Fitting a helical minibinder to a response regulator

This site posed a problem of mixed chemistry. Valine, leucine, methionine and proline offered nonpolar surface, but they lay among acidic and polar groups that are costly to strip of water. The target was a response regulator from an Alphaproteobacteria bacterium, possibly a single domain of it, and the binder had 75 residues.

Target sequence: MQASEGDIIKILMVDDSETDYVLTRMNLETGRDFRHKMDWAGSFADGLAAMKKNEHDIYIVDYKLDQGKSGLDVVREIRLLGIATPVILLTGLDMRKISKEECDKLNISRCLSKHDNDPTLLISIIADTVLHYRAERGYGDHL

Starting binder: MSEEARSALRYFRYTIRLLRERGPEEGPRLARKIFEQLLRELREFIEENEDDEAVAEEAEELRAELEQLAEEFEQ

Here is the predicted structure of the unmutated complex.
């Protein structure tokens, strides 16, 4: 097991919309004290392959992906492989199709709408989620 | 006004401001796609909220602003 190597948060976004990726990237870049590196996977297959490398601190995953796959499908696969990396699930306009029970079973940290959140809130959610996850790993005090 | 509608208005307002201040740097093809997607989403939002006069009015103002910004970016 290896702790995060610094204060840079490594983010993988899995979303088959290039425009959504760019908008999300632009939003995250507004964070003045938010040190991060963002990778993008534009498909279910590329996302799964990138997740299996287990090199990121958090995943941002779109609910609808290509080829009839969902973000829940890719999360289910990585959980079966024992990858516990936090996931934020993003959705389009219809939150009603996403079961809170299923999100809890897959240990999804947050389920958010792309259009009903303050964009700056996403930065805080990512940072808080990563910090909480690191604290659960039982690391020492860094004060 | 629903909390969902209020949140969506904040999203559109902030995103338009972000695009005005920083602009998409990826070039004109991707920039056009971004503006087209946002305009489509905003028009759908307006249709979904026709019954809430305050929401529809603000959303129409944002749509007009976004259209003007898209035109400015192409010039």
């Amino acid at each position: 097991m290896q702790a995060s190597e610094g204060d840079i948060i490594k983010i993988l976004m899995v979303d088959d919309s290039e425009t959504d990726y760019v908008l999300t990237r632009m939003n995250l870049e507004t964070g003045r004290d938010f040190r991060h590196k963002m990778d993008w996977a534009g498909s279910f297959a590329d996302g799964l392959a990138a997740m299996k490398k287990n090199e990121h601190d958090i995943y941002i995953v779109d609910y609808k992906l290509d080829q009839g796959k969902s973000g829940l499908d890719v999360v289910r696969e990585i959980r079966l492989l024992g990858i516990a990396t936090p996931v934020i699930l993003l959705t389009g306009l219809d939150m009603r199709k996403i079961s809170k029970e299923e999100c809890d079973k897959l240990n999804i940290s947050r389920c958010l709408s792309k259009h009903d959140n303050d964009p700056t809130l996403l930065i805080s959610i990512i940072a808080d989620t990563v910090l909480h996850y690191r604290a659960e790993r039982g690391y020492g005090d860094h004060l | 006004m629903s909390e969902e509608a209020r949140s969506a208005l904040r999203y559109f307002r902030y995103t338009i401001r972000l695009l005005r201040e920083r602009g998409p740097e990826e070039g004109p093809r991707l920039a056009r796609k971004i503006f087209e997607q946002l305009l489509r989403e905003l028009r759908e939002f307006i249709e979904e909220n026709e019954d809430d006069e305050a929401v529809a009015e603000e959303a129409e103002e944002l749509r007009a602003e976004l259209e003007q910004l898209a035109e400015e970016f192409e010039q």

All structures here were predicted, and every binding outcome was computed from them rather than measured. Binder helix 1 ran past target H115, P119, N27 and M26, while helix 2 faced target E18 to L23. Each design made two swaps in the running best, initially the starting binder.

Design 1. Y14F and E26I changed helix 1, where Y14 rested on target P119 and E26 touched target V22 and paired with target R25. Introducing them left predicted affinity about unchanged, and neither was kept. F14 met target P119 and N27, while I26 moved to target M26. New packing may have offset the lost salt bridge.

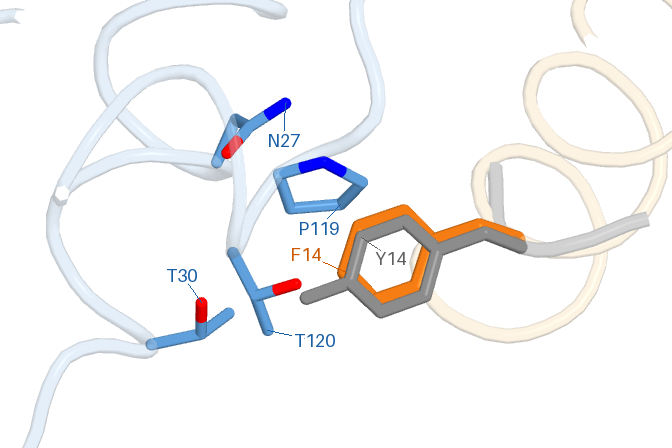
Y14F near target N27, T30, P119 and T120, with the old side chain gray, the new one orange and target residues blue. Only one of the repeated predictions is pictured each time, with dashes for its possible hydrogen bonds; the text counts only contacts that most of the models share.

Design 2. S7L replaced a serine that grazed target H115 and D116, and I34L an isoleucine lying against target T19, V22 and L23. The modelled binder held the target more firmly and became the running best. L34 kept the same partners, L7 leaned on target D116, and binder R10 and Y14 reached target D118 and N27. Closer packing probably helped, though neither swap was tested alone.

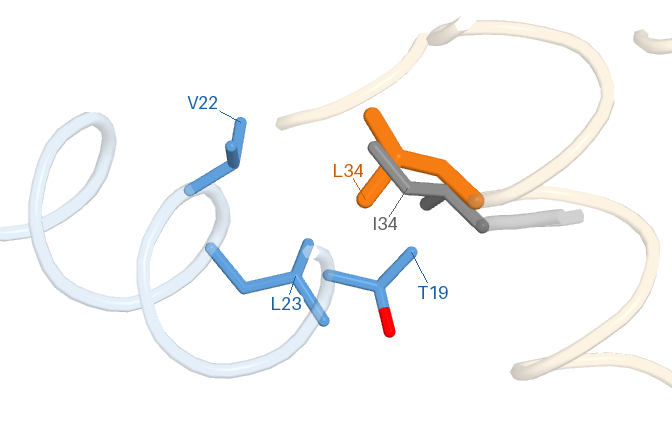
I34L beside target T19, V22 and L23.

Design 3. Q37I and E41M removed polar groups from helix 2. Q37 had hydrogen-bonded to target T19 and D20, and E41 to target H115, despite lying near D20's like charge. The variant was predicted to lose much affinity and was discarded. I37 merely touched T19, and M41 touched H115. Losing hydrogen bonds apparently outweighed any relief from repulsion.

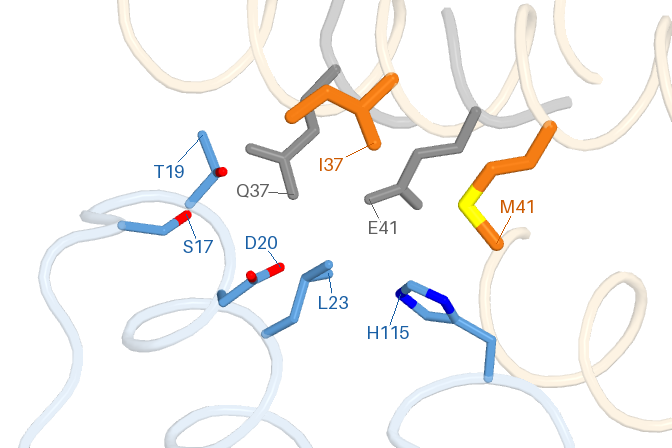
Q37I and E41M with target S17, T19, D20, L23 and H115.

Design 4. R22I altered a contact with target T30, and L30N one with target E18 and V22. The computed complex seemed far more loosely bound, so both were dropped. The binder could not be placed reliably, leaving no contacts to interpret. A short, polar asparagine may have covered the valine poorly.

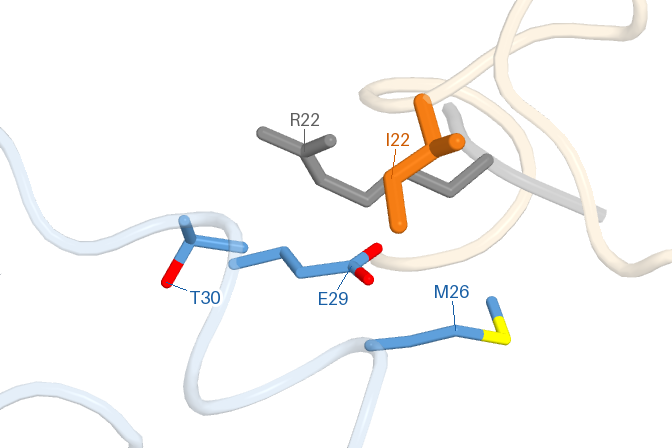
R22I near target M26, E29 and T30.

Design 5. L7R and L30K put positive charges where leucines had met target D116 and target E18 and V22, respectively. Introducing them sharply decreased predicted affinity, and the running best stood. R7 still touched D116, while K30 formed a salt bridge with E18 but left V22. The ion pair seemed a poor exchange for nonpolar contact.

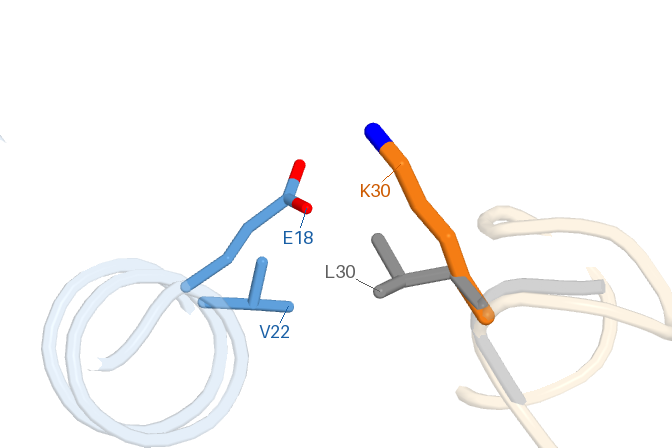
L30K beside target E18 and V22.

Design 6. K33Y replaced a lysine that paired with target E18 and touched target T19, while E41T shortened the hydrogen-bond partner of target H115. The modelled binder held the target far less firmly and was set aside. No trustworthy arrangement emerged, so the loss of those polar interactions was only a possible cause.

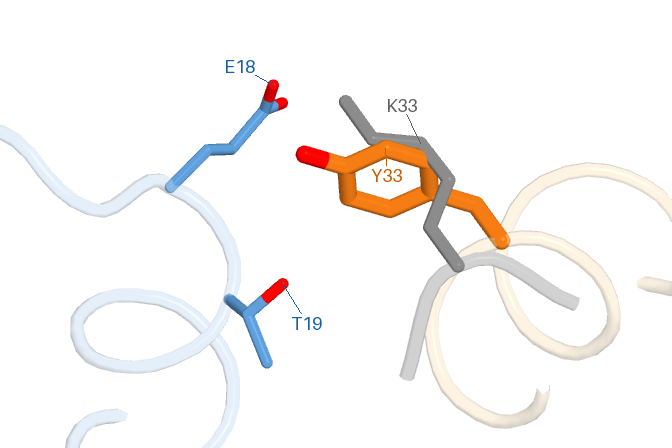
K33Y near target E18 and T19.

Design 7. A8Q changed a residue whose backbone hydrogen-bonded to that of target H115, and L30M changed the leucine against target E18 and V22. The variant was predicted to gain affinity, and both swaps joined S7L and I34L in the running best. Q8 only brushed target H115 and D116, while M30 retained the leucine's partners. Flexible methionine may have fitted better, but the contacts did not explain the gain.

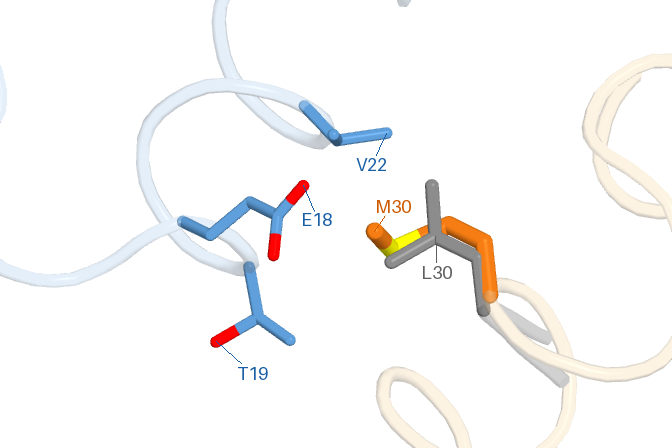
L30M beside target E18, T19 and V22.

Design 8. Y14G removed a ring that now hydrogen-bonded to target N27 and lay against it, P119 and T120. T15F enlarged a residue that skimmed target L23. The computed complex seemed much more loosely bound and was not pursued. G14 made no lasting contact, while F15 reached L23 and N27. The new ring apparently could not replace the old, and glycine may also have weakened the helix.

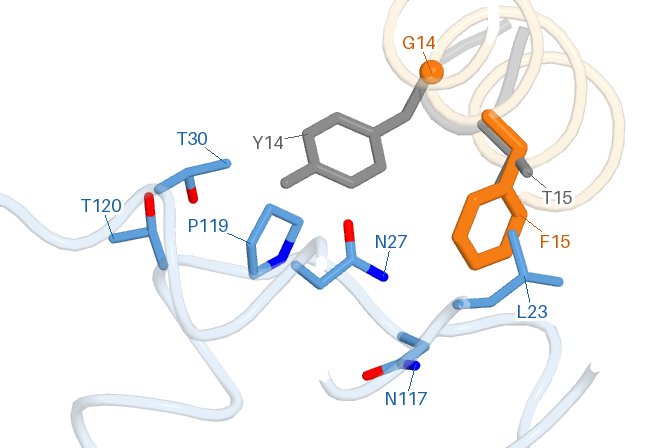
Y14G and T15F with target L23, N27, T30, P119 and T120.

Design 9. Y11E replaced a ring resting on target H115, and L19I a leucine with faint contact to target L23 and M26. Introducing them decreased predicted affinity, so neither was retained. I19 settled against L23, but E11 sat near target D116. Exchanging aromatic contact for repulsion between acids was the likely cost.

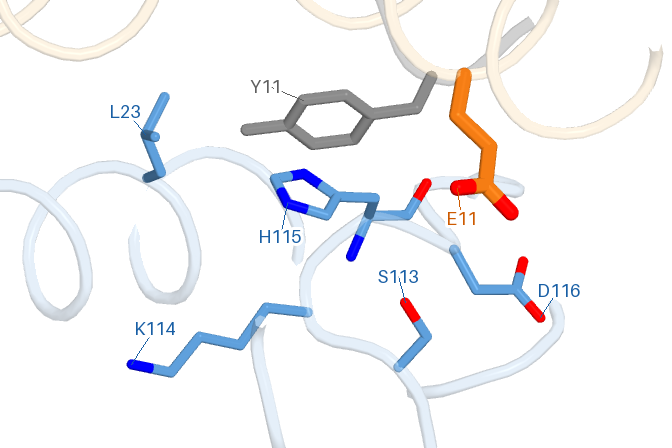
Y11E near target K114, H115 and D116.

Design 10. Y14L shrank the residue spanning target N27, P119 and T120, and M30V the one covering target E18 and V22. The modelled binder held the target less firmly and was rejected. L14 touched only target D118, V30 touched only V22, and binder L34 lost V22. Both replacements probably lacked the necessary reach.

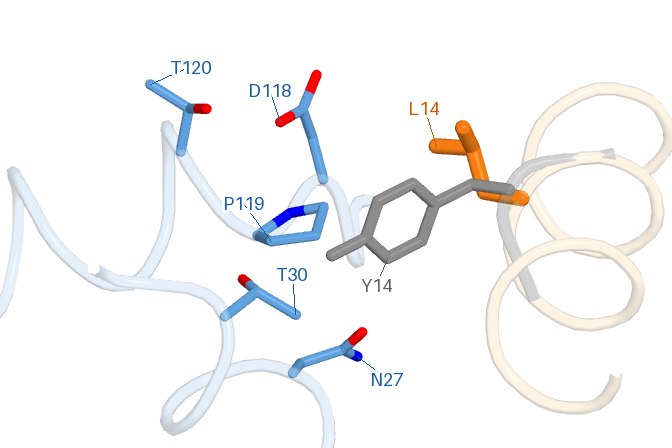
Y14L with target N27, D118, P119 and T120.

Design 11. M30R and K33R placed arginines where methionine had covered target E18 and V22 and lysine had paired with E18. A large loss of affinity was predicted, and the running best stayed. Both arginines formed salt bridges with E18. R30 still touched V22 but approached the positive target R25, and binder L34 lost target L23. Crowded charges may have disturbed the packing.

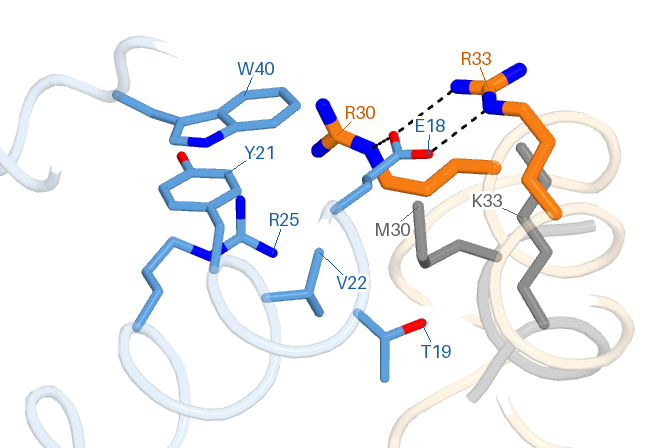
M30R and K33R near target E18, T19, V22 and R25.

Design 12. R22Q shortened the residue against target T30, and Q37M replaced the amide bonded to target T19 and D20. The computed complex seemed more loosely bound, and both were dropped. Q22 scarcely reached target M26 and T30, while M37 touched T19 without hydrogen bonding. As in design 3, this suggested that binder position 37 needed a polar tip.

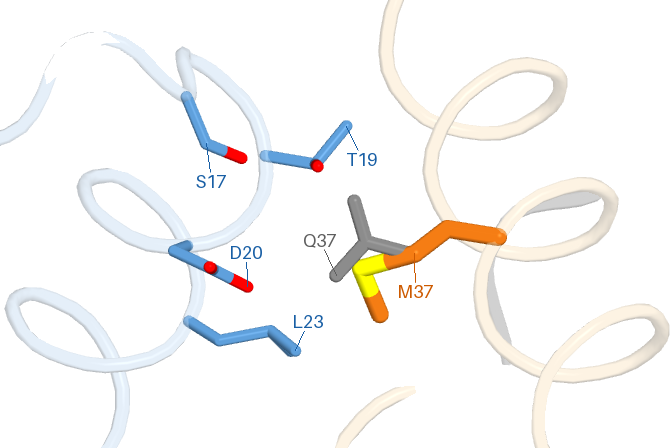
Q37M beside target S17, T19, D20 and L23.

Design 13. E4D shortened an acid near target D116, and L18Y enlarged a leucine lying on target M26 and N27. Introducing them greatly decreased predicted affinity, and neither was kept. D4 still faced a like charge. Y18 met target M26 and T30, and both it and binder Y14 were out of contact with N27. The bulky ring may have pushed helix 1 away from that asparagine.

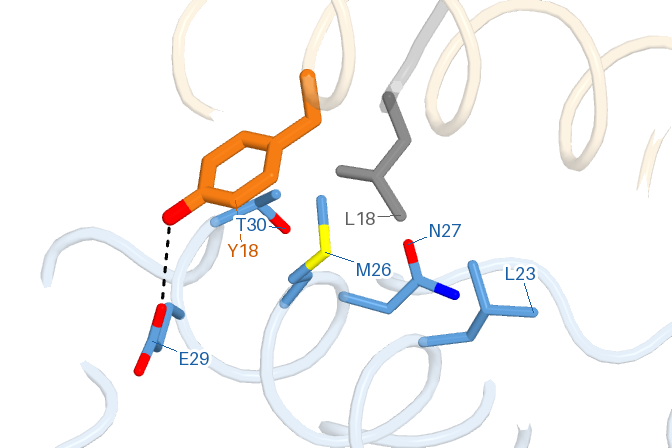
L18Y near target M26, N27 and T30.

Design 14. R10Q removed a salt bridge to target D118, and L18I reshaped the residue on target M26 and N27. The modelled binder held the target less firmly, leaving the running best in place. Q10 found no stable partner, I18 kept only M26, and binder Y14 again lost N27. Either the missing charge or isoleucine's branching near the backbone could have been responsible.

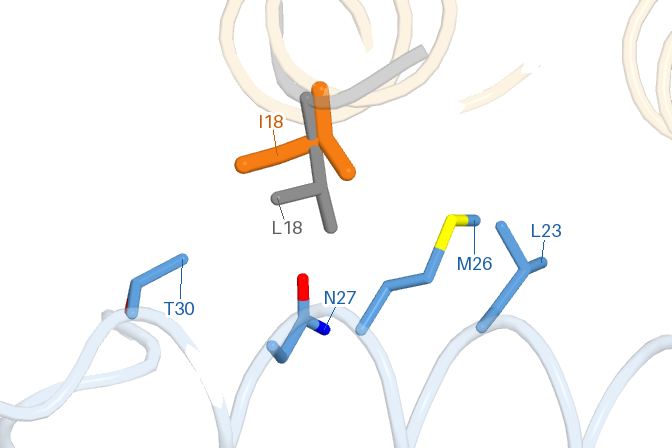
L18I beside target L23, M26 and N27.

Design 15. L7M changed the leucine against target D116, and L19K added charge where leucine had grazed target L23 and M26. The variant was predicted to lose much affinity and was discarded. Its position on the target was too uncertain to explain why, although lysine would be expected to suit those nonpolar neighbours poorly.

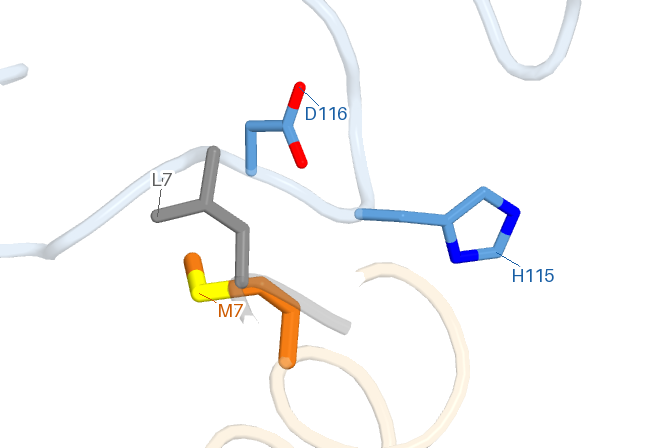
L7M near target H115 and D116.

Design 16. L18Y and M30F installed rings in place of the leucine on target M26 and N27 and the methionine on target E18 and V22. The computed complex seemed far more loosely bound, and neither was adopted. No dependable binding geometry was found. Excess bulk was a plausible cause, consistent with design 13.

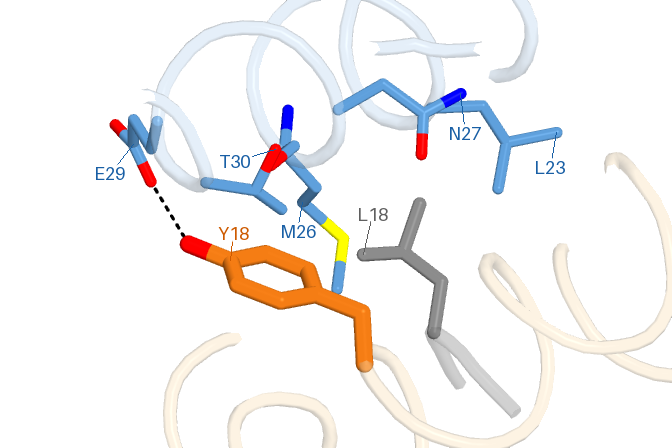
L18Y with target L23, M26, N27 and T30.

Design 17. E4H replaced the acid near target D116, and Y14F removed the hydroxyl from the tyrosine bonded to target N27. Introducing them left predicted affinity about unchanged, so the running best remained. H4 touched and hydrogen-bonded to D116, and F14 kept its packing on target N27, P119 and T120, though binder K33 lost its salt bridge to target E18. As in design 1, the ring seemed to matter more than its hydroxyl.

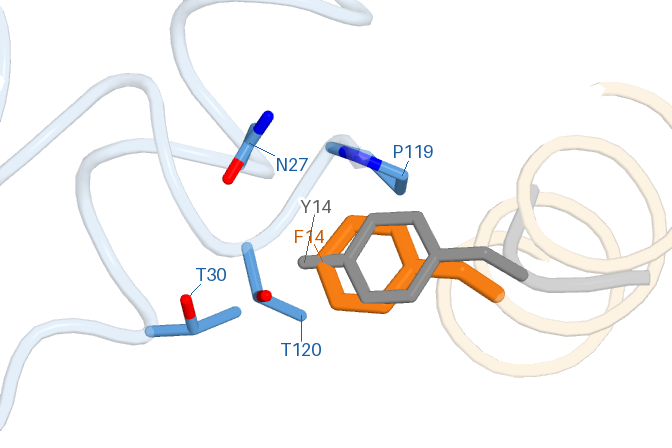
Y14F beside target N27, P119 and T120.

The best overall was design 7, carrying S7L, A8Q, L30M and I34L. It had a confidently modelled interface and was predicted to bind far better than the starting binder.

Final binder: MSEEARLQLRYFRYTIRLLRERGPEEGPRMARKLFEQLLRELREFIEENEDDEAVAEEAEELRAELEQLAEEFEQ

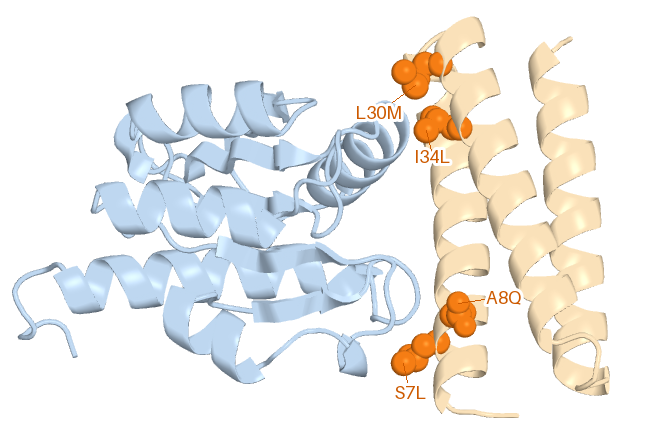
The whole final complex, with the target pale blue, the binder pale orange and side chains that differ from the start as orange spheres.

Because swaps came in pairs, the preferences at single positions remained inferences. On binder helix 1, the predictions favored tyrosine or phenylalanine at 14, spanning target N27, P119 and T120, and leucine at 18, against target M26 and N27. Binder L7 on target D116, R10 paired with target D118, Y11 on target H115 and R22 on target T30 supported that core.

On binder helix 2, they favored methionine at 30 and leucine at 34 over the patch around target V22. Its polar border suited binder K33, paired with target E18, and binder Q37, hydrogen-bonded to target T19 and D20. They disfavored shrinking binder position 14, putting rings at 18 or 30, making 30 polar or charged, placing an acid at 11, or making 37 nonpolar. Extra salt bridges did not appear to repay disturbed packing.